# A greasy patch with an acidic edge: nanobody design against the Doc toxin

The target is Doc, the toxin half of a bacterial toxin-antitoxin pair. The site studied here sets a mixed chemical problem. Much of it is greasy helix surface, which favors side chains that shed water. Beside that lie acidic residues, which favor positive charge, and a few polar groups that could use a hydrogen-bonding partner. A nanobody has to serve all three with a handful of loop residues.

Every effect reported here rests on how a structure prediction model scores the interface. The structures are computed too, and nothing has been measured.

Target sequence: MTVEPRFISWDDALVIHEDSLLNYGGRIGLPHPGHLESALDAPRNLYLYECHEDDDRPAIALLAAAYWVHLALAHAFADGNKRVGFSSAVLFLYTNGYELEIDPDEAYDLGIAVAEREIDRGRLAKRLEPSLTALED

Starting nanobody sequence: QVQLVESGGGLVQAGGSLRLSCAASGFIFIIARLAWYRQAPGKEREWVAAIDFLGGSTKYADSVKGRFTISRDNAKNTVYLQMNSLKPEDTAVYYCYVRFLGRYWGQGTQVTVSA

Co-folded model of the target and the binder:
Amino acid sequence: MTVEPRFISWDDALVIHEDSLLNYGGRIGLPHPGHLESALDAPRNLYLYECHEDDDRPAIALLAAAYWVHLALAHAFADGNKRVGFSSAVLFLYTNGYELEIDPDEAYDLGIAVAEREIDRGRLAKRLEPSLTALED
Amino acid sequence: QVQLVESGGGLVQAGGSLRLSCAASGFIFIIARLAWYRQAPGKEREWVAAIDFLGGSTKYADSVKGRFTISRDNAKNTVYLQMNSLKPEDTAVYYCYVRFLGRYWGQGTQVTVSA
Repeated sequence: MTVEPRFISWDDALVIHEDSLLNYGGRIGLPHPGHLESALDAPRNLYLYECHEDDDRPAIALLAAAYWVHLALAHAFADGNKRVGFSSAVLFLYTNGYELEIDPDEAYDLGIAVAEREIDRGRLAKRLEPSLTALED
Repeated sequence: QVQLVESGGGLVQAGGSLRLSCAASGFIFIIARLAWYRQAPGKEREWVAAIDFLGGSTKYADSVKGRFTISRDNAKNTVYLQMNSLKPEDTAVYYCYVRFLGRYWGQGTQVTVSA
């Protein structure tokens, strides 16, 4: 990647989680804050030490998938972990100049597959990549 | 399924004000980009104002800068367009627009500004 991506912050994740509870219900709480820290660190570490993608599009898709998978599976929050993972991935893409264009029913099915460990980060990234559109402006 | 319902349009005299609302459902509002577009009779639909996700920055078309204000209420899943100092040239159907996993349009609300 030619420019360092803008990463999802702790506060971004909390705002997304609070919104998820307001709109979709669930138990309040962050019983495992260390899990949240680790999940948010994983895409940063992937970018810094493990990602060898030269092209921006495959690299950004891999980092978005890392947010989705790691947050959905971290069990940091009492409820809403799947939605936090998905929403953080979408927010990450938008912040970095990409839009995800995907059928909402397919996005829901992917979220279930992530939660059940039927799709990993690498395979998710390969599914997301063709659905990315560079934002104008 | 995404739903966008505009309200607040109507007839107003030049120099007046209107506030448009767009109530949104069926998507994760706080991570969506929202905008208002308008279409005058016989013209192409044109961008008016946009607001980024969360509570983000705003952008305006030059023709409305300083007169119009876009805002969002994330708790109510609603986006607003405050229109002040209205001119006859602002007469159009105003559309709420959302980008979230795709592109979605509201049905539109008529704004008519009389001299």

Numbering runs sequentially along each chain, so it differs from standard antibody schemes. In the starting model, the binder's CDR1 places I28, I30 and I31 along the target's helices, near F86, I16 and V90. In CDR2, F53 and L54 meet the target's L91. In CDR3, F100 and L101 cover F86, with L101 also reaching L100, I102 and P104, while R99 forms a salt bridge with the target's E99. From the framework, N77 hydrogen-bonds to N23.

## F53->L, F100->W and L101->I

Would replacing F53 with L in CDR2, and F100 with W and L101 with I in CDR3, leave the binder binding Doc any differently from the starting design?

Result: Yes, more strongly, by a plain predicted margin. This mutant becomes the current lead.

I101 keeps L101's contacts with the target's F86, L100, I102 and P104, and adds a backbone hydrogen bond with I102. W100 still covers F86 and now reaches P104. L53 holds L91 and Y94 but gives up T95. Tryptophan's larger aromatic surface may help, though the three replacements came together and none can take the credit.

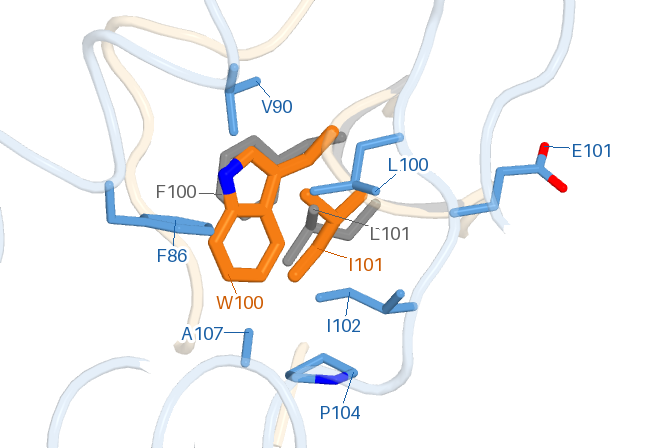
Close-up of the binder's L101->I and F100->W near target residues F86, V90, L100, I102 and P104, with old side chains gray, new ones orange and the target's residues blue. In every panel, a dashed line is a polar contact in that particular model; a bond that most other predictions lack is treated as absent in the text.

## I30->N and I101->P

How does the mutant with I30->N in CDR1 and I101->P in CDR3 stack up against the current lead on binding?

Result: Far behind it, by prediction. The lead stands.

In the lead, I30 sits against the target's D19, and I101 covers F86, L100, I102 and P104. With both replaced, the model no longer settles on a reliable complex, so there are no new contacts to interpret. One likely factor is that asparagine puts a polar group where a greasy one had been.

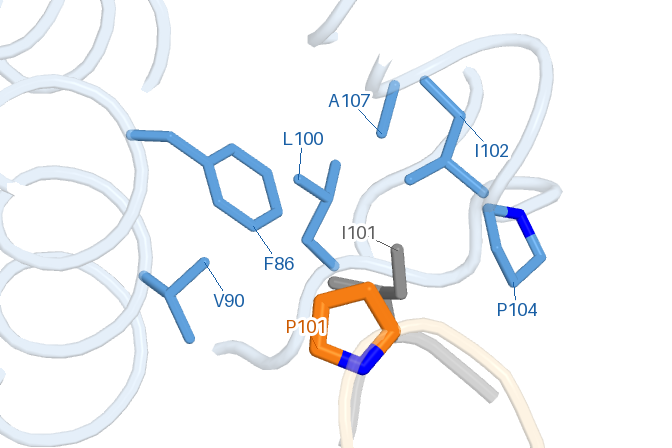
Close-up of the binder's I101->P near target residues F86, V90, L100, I102 and P104.

## I28->L, R33->N and R99->K

Compare the mutant carrying I28->L and R33->N in CDR1 and R99->K in CDR3 with the current lead: which binds the target more tightly?

Result: The current lead does, by a large predicted margin, and it is kept.

L28 leaves the target's F86 and settles against S20 and Y24. N33 stays on Y94, adding a hydrogen bond, but loses R33's salt bridge with E99. K99 preserves its own salt bridge with E99, and I30 gains contact with V15. This mixture of losses and gains doesn't explain so large a drop.

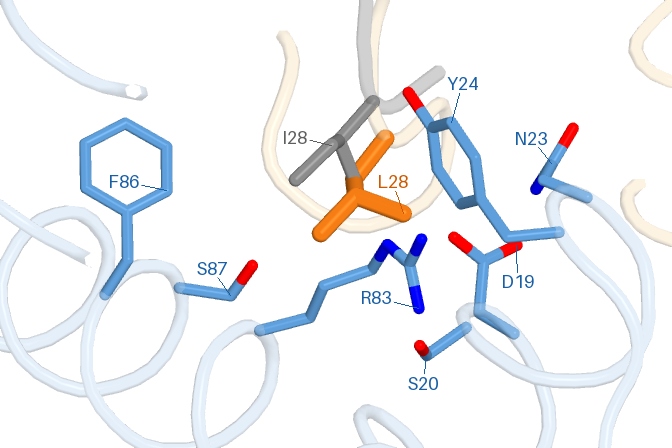
Close-up of the binder's I28->L near target residues D19, S20, Y24, F86 and S87.

## I28->T, W100->F and I101->L

What's the verdict on I28->T in CDR1 combined with W100->F and I101->L in CDR3?

Result: Unfavorable, with plainly weaker predicted binding. The lead is unchanged.

F100 still covers the target's F86 but loses P104. L101 loses P104 too, although it gains a backbone hydrogen bond with L100 alongside the one with I102. T28 makes only slight contact with D19, F86 and S87. The smaller ring at position 100 probably covers less of the greasy surface, but the trial can't separate the three effects.

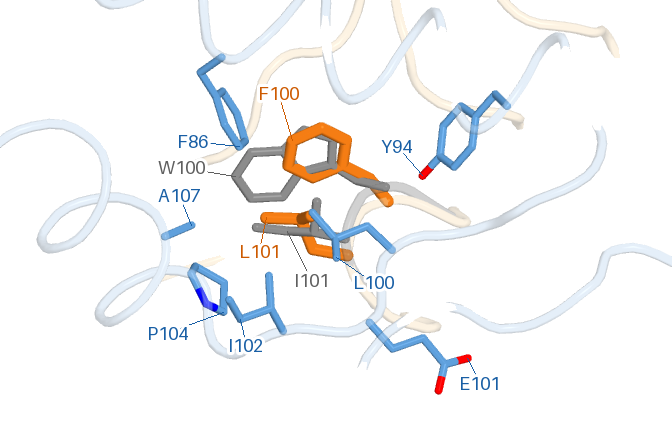
Close-up of the binder's I101->L and W100->F near target residues F86, Y94, L100, I102 and P104.

## I28->T and I30->V

Does the pair I28->T and I30->V, both in CDR1, leave the binder binding Doc better or worse than the current lead?

Result: Better, by a plain predicted margin. This mutant is the new lead.

I28 had rested on the target's F86. T28 gives that up and forms a hydrogen bond to S87 instead. V30 keeps I30's contact with D19. Threonine's hydroxyl plausibly suits the polar S87, but the valine arrived with it and may share the effect.

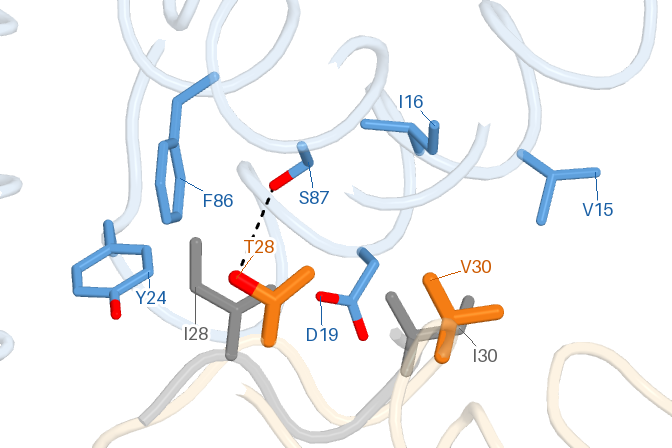
Close-up of the binder's I28->T and I30->V near target residues V15, I16, D19, F86 and S87.

## I101->T and Y104->F

How does the mutant with I101->T and Y104->F, both in CDR3, bind the target compared with the current lead?

Result: Much more weakly, according to the model. The lead carries on.

T101 retains V90, I102 and the backbone hydrogen bond with I102, but loses the target's F86 and P104. Y104 had only grazed P104, and F104 makes no lasting contact. W100 also lets go of P104. Threonine is smaller and more polar than isoleucine, so it probably covers this greasy surface less well.

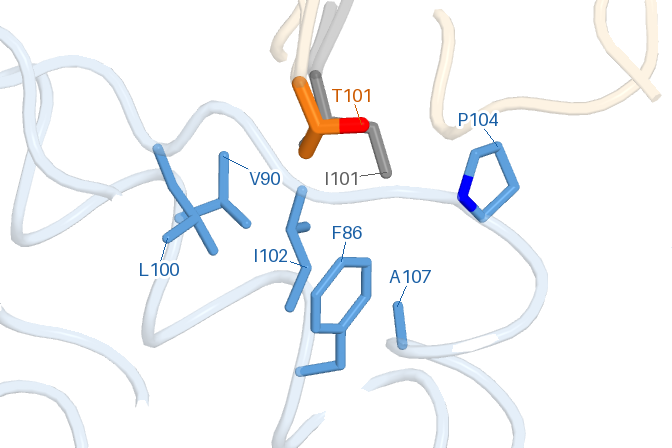
Close-up of the binder's I101->T near target residues F86, V90, L100, I102 and P104.

## V30->I, L53->W and I101->L

Would V30->I in CDR1, L53->W in CDR2 and I101->L in CDR3 together change how strongly the binder holds the target?

Result: Yes, binding is predicted to be far weaker. The lead stays in place.

Several contacts actually grow. I30 adds the target's V15 and I16 to D19, W53 adds T95 to L91 and Y94, and R103 gains a salt bridge with E99. L101 exchanges V90 for L100, and its backbone hydrogen bond moves from I102 to L100. The clear loss is D52, which no longer touches or hydrogen-bonds to Y94. Tryptophan's bulk next door may be responsible.

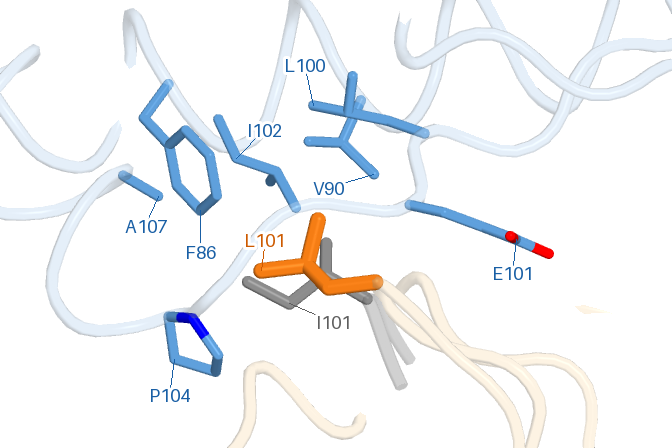
Close-up of the binder's I101->L near target residues F86, V90, L100, I102 and P104.

## T28->I and L53->F

How does a mutant that restores two starting residues, through T28->I in CDR1 and L53->F in CDR2, compare with the current lead?

Result: It falls far behind in predicted binding. The lead is retained.

I28 recovers the target's F86 but forfeits the hydrogen bond to S87. F53 adds T95 to L91 and Y94, and L54 gains V15. D52 again loses both its contact and its hydrogen bond with Y94. A bulky ring at position 53 may disturb that neighbor, though the change at 28 could contribute as well.

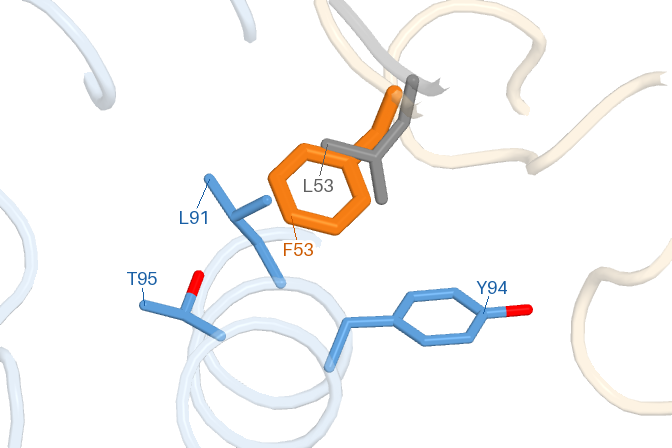
Close-up of the binder's L53->F near target residues L91, Y94 and T95.

## V30->I, L53->F and W100->F

Set the mutant with V30->I in CDR1, L53->F in CDR2 and W100->F in CDR3 beside the current lead: which is the tighter binder?

Result: The current lead, by a wide predicted margin. Nothing is carried forward.

F100 keeps the target's F86 and gains a backbone hydrogen bond to Y94, but loses P104. R33 and D52 both lose contact with Y94, and D52's hydrogen bond goes too. I30 gains V15, L54 gains L91, and F53 holds the same two residues as L53. The smaller ring at 100 may again be part of the cost.

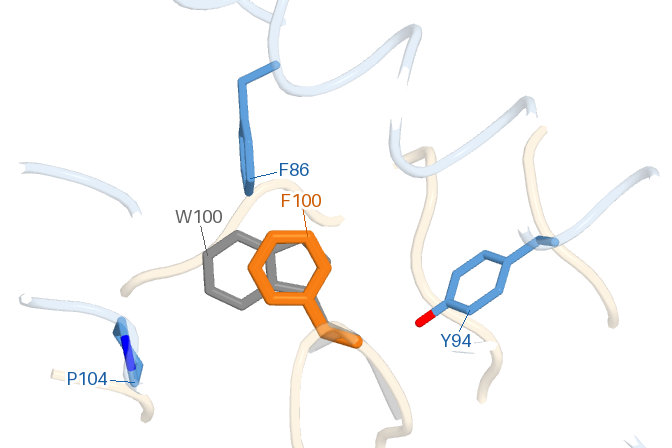
Close-up of the binder's W100->F near target residues F86, Y94 and P104.

## V30->I and I101->L

What's the verdict on V30->I in CDR1 with I101->L in CDR3?

Result: Unfavorable: predicted binding is plainly weaker, and the lead remains.

I30 keeps the target's D19. L101 exchanges V90 for L100 while holding F86, I102, P104 and the backbone hydrogen bond with I102. L54 even gains L91, so the contacts don't explain the loss. The comparison is still useful. Adding L53->W to this same pair gave a much larger drop from the same lead, which suggests that tryptophan at 53 carries a cost of its own.

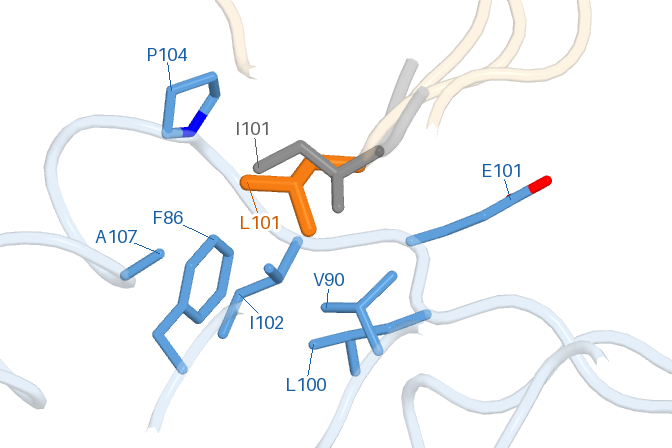
Close-up of the binder's I101->L near target residues F86, V90, L100, I102 and P104.

## F27->R, L53->I and R103->A

Do F27->R in CDR1, L53->I in CDR2 and R103->A in CDR3 make the binder better or worse than the current lead?

Result: Worse, by a large predicted margin. The lead is untouched.

In the lead, F27 grazes the target's N23 and Y24, L53 covers L91 and Y94, and R103 has no lasting contact. The mutant yields no dependable complex, so its contacts can't be read. Placing a charge where F27's greasy ring had been may contribute.

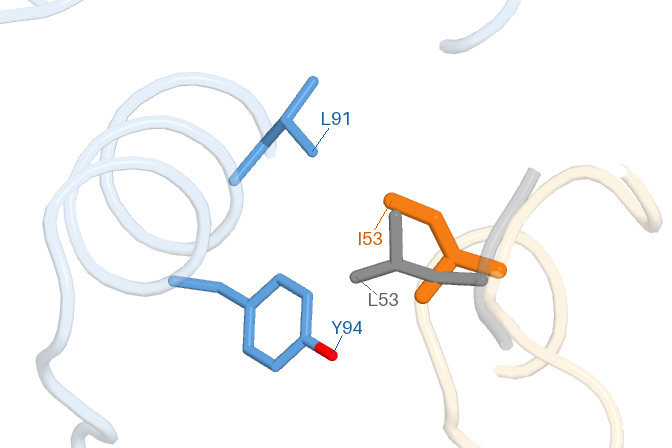
Close-up of the binder's L53->I, laid onto the earlier design's pose, near target residues L91 and Y94.

## F27->I and L54->Y

How does the mutant with F27->I in CDR1 and L54->Y in CDR2 bind the target compared with the current lead?

Result: More tightly, by a plain predicted margin. It becomes the current lead.

L54 had touched the target's D12, V15 and L91 only lightly. Y54 hydrogen-bonds to D12 and rests firmly against V15. I27 keeps just a slight contact with Y24. Tyrosine offers both a polar hydroxyl and a greasy ring, which plausibly suits this mixed spot, although I27's share is unknown.

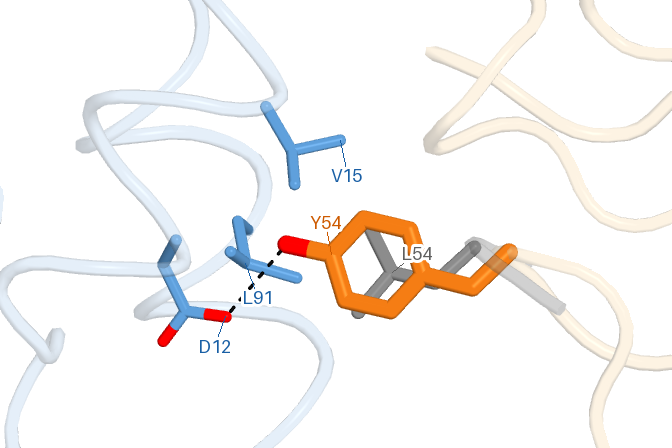
Close-up of the binder's L54->Y near target residues D12, V15 and L91.

## R33->P and L53->F

Would R33->P in CDR1 and L53->F in CDR2 leave the binder holding Doc any differently from the current lead?

Result: No, the two are predicted to be about level. The existing lead is kept.

P33 stays on the target's Y94 but loses the salt bridge with E99. F53 keeps L91 and Y94 and adds T95. The lost charge pairing and the extra greasy contact may roughly cancel.

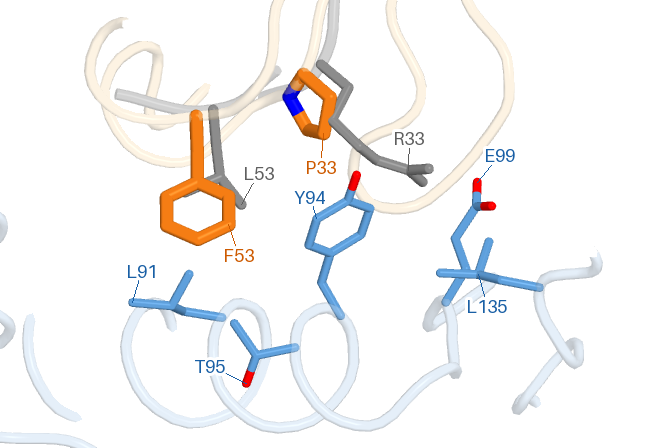
Close-up of the binder's L53->F and R33->P near target residues L91, Y94, T95 and E99.

## V30->T, R33->Q and I101->D

How does the mutant with V30->T and R33->Q in CDR1 and I101->D in CDR3 measure up to the current lead?

Result: Far behind it in predicted binding. The lead holds.

The model again finds no dependable complex. What was at stake was V30's contact with the target's D19, R33's with Y94 and E99, and I101's with F86, V90, I102 and P104. Aspartate at 101 would set a negative charge among greasy residues, a likely contributor.

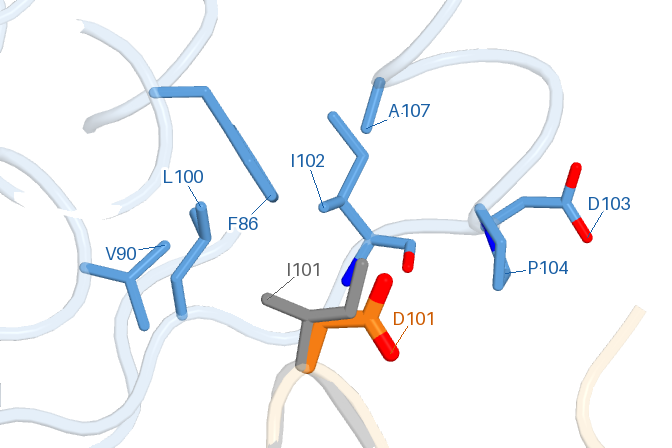
Close-up of the binder's I101->D, laid onto the earlier design's pose, near target residues F86, V90, L100, I102 and P104.

## D52->N and G102->L

Between the current lead and a mutant with D52->N in CDR2 and G102->L in CDR3, which binds the target more tightly?

Result: The current lead, by a large predicted margin, so it stays.

N52 only grazes the target's Y94, without D52's hydrogen bond. L102 shifts a slight contact from E99 and L100 to I102 and P104. Elsewhere, I31 loses I16 and L53 loses L91. Adding bulk where glycine has no side chain may have unsettled the fit.

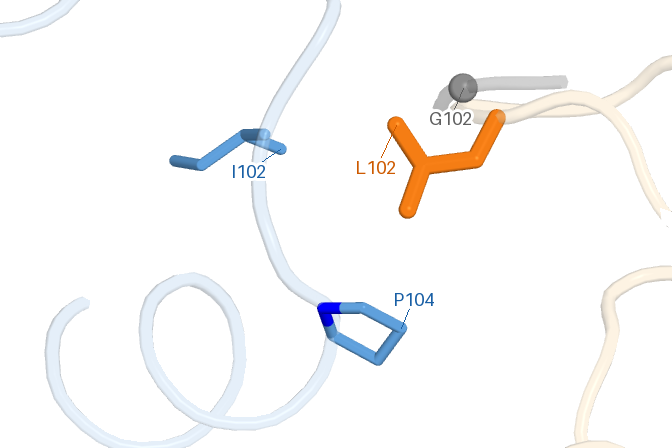
Close-up of the binder's G102->L near target residues I102 and P104.

## T28->V and R33->D

What's the verdict on T28->V and R33->D, both in CDR1?

Result: Unfavorable, with far weaker predicted binding. The lead survives.

V28 loses the hydrogen bond to the target's S87 and only brushes D19 and S87. D33 touches neither Y94 nor E99. R99 also loses its salt bridge with E99, and L53 loses L91. Aspartate at 33 would probably be repelled by the like-charged E99.

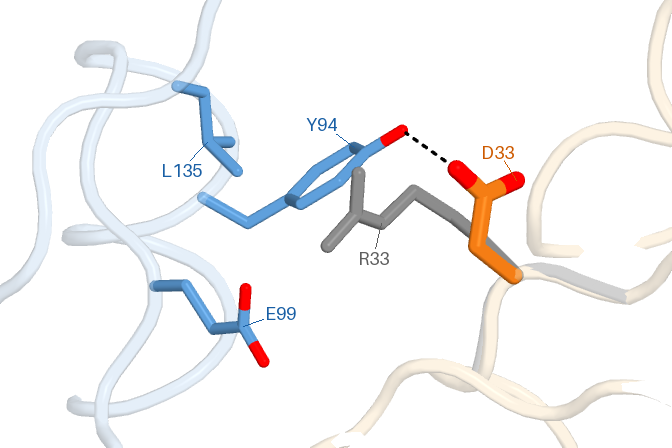
Close-up of the binder's R33->D near target residues Y94, E99 and L135.

## R33->K and R103->L

Is the binder better or worse than the current lead with R33->K in CDR1 and R103->L in CDR3?

Result: Worse, and by a large predicted margin. The lead is unchanged.

K33 keeps a positive charge yet loses the target's Y94 and E99. L103 gives up R103's salt bridge with E101, which an uncharged side chain can't form. D52 loses its hydrogen bond to Y94, and L53 loses contact there, while W100 gains a backbone hydrogen bond to Y94.

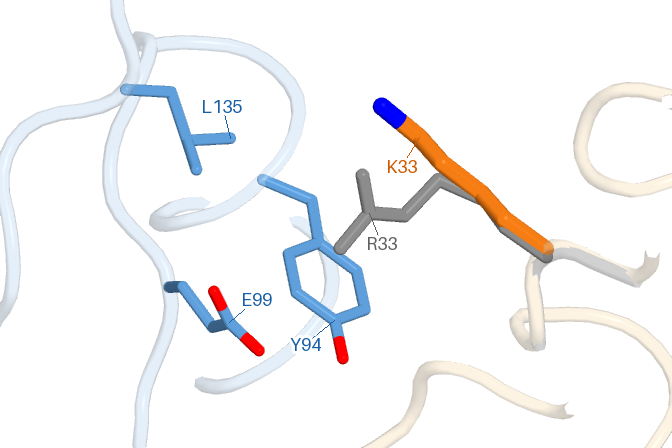
Close-up of the binder's R33->K near target residues Y94, E99 and L135.

## W100->F and I101->G

How does the mutant with W100->F and I101->G, both in CDR3, bind compared with the current lead?

Result: More weakly, by a plain predicted margin. The lead is retained.

G101 keeps the backbone hydrogen bond with the target's I102 but no longer covers F86, V90 or P104. F100 gains V90 and loses P104. I31 loses V90 and L53 loses L91, while G26 and I27 gain backbone hydrogen bonds to Y24 and T28 meets D19. Glycine simply has no side chain to cover greasy surface, a probable part of the loss.

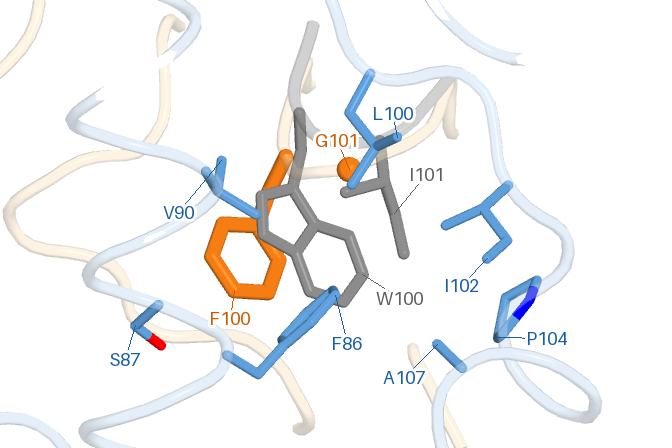
Close-up of the binder's I101->G and W100->F near target residues F86, V90, L100, I102 and P104.

## The best design

The overall best is the mutant that introduced F27->I and L54->Y. It also carries I28->T, I30->V, F53->L, F100->W and L101->I, and it is predicted to bind far better than the starting design.

Final nanobody sequence: QVQLVESGGGLVQAGGSLRLSCAASGITFVIARLAWYRQAPGKEREWVAAIDLYGGSTKYADSVKGRFTISRDNAKNTVYLQMNSLKPEDTAVYYCYVRWIGRYWGQGTQVTVSA

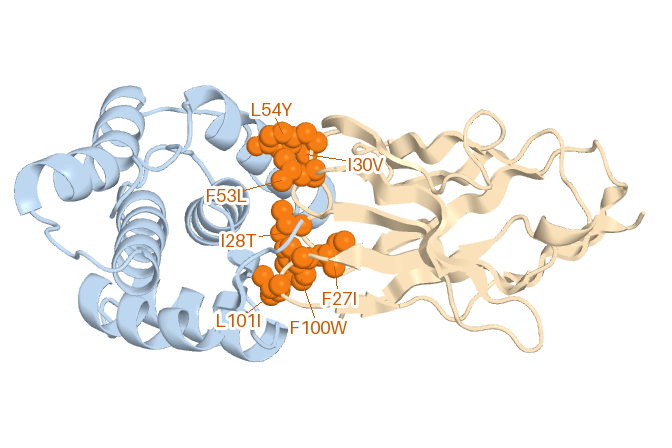
The whole final complex, with the target pale blue, the binder pale orange and the side chains that differ from the start shown as orange spheres.

## What this target wants from a binder

The predictions favor a greasy CDR3 tip. Position 101 does best with isoleucine against F86, V90, I102 and P104. Leucine, threonine, glycine, proline and aspartate all appeared in weaker mutants. Position 100 favors tryptophan, which spans F86 and P104. Phenylalanine lost P104 each time it replaced tryptophan.

Around this core, the model favors modest side chains and well-placed polar groups. Leucine at 53 suits L91 and Y94. Tryptophan looks too large there, while phenylalanine lost ground twice but held level beside P33. Valine at 30 fits near D19, threonine at 28 can reach S87, and tyrosine at 54 serves D12 and V15. D52 is worth protecting for its hydrogen bond to Y94.

The acidic edge favors arginine: R33 and R99 pair with E99, and R103 with E101. Not every pairing is indispensable, since P33 cost little alongside F53. Still, the predictions advise against negative charge at 33, polar or charged groups at 101, and added bulk at 102. Nearly all these replacements were tested in combination, so each lesson is a strong hint rather than an isolated effect, and real binding remains unknown.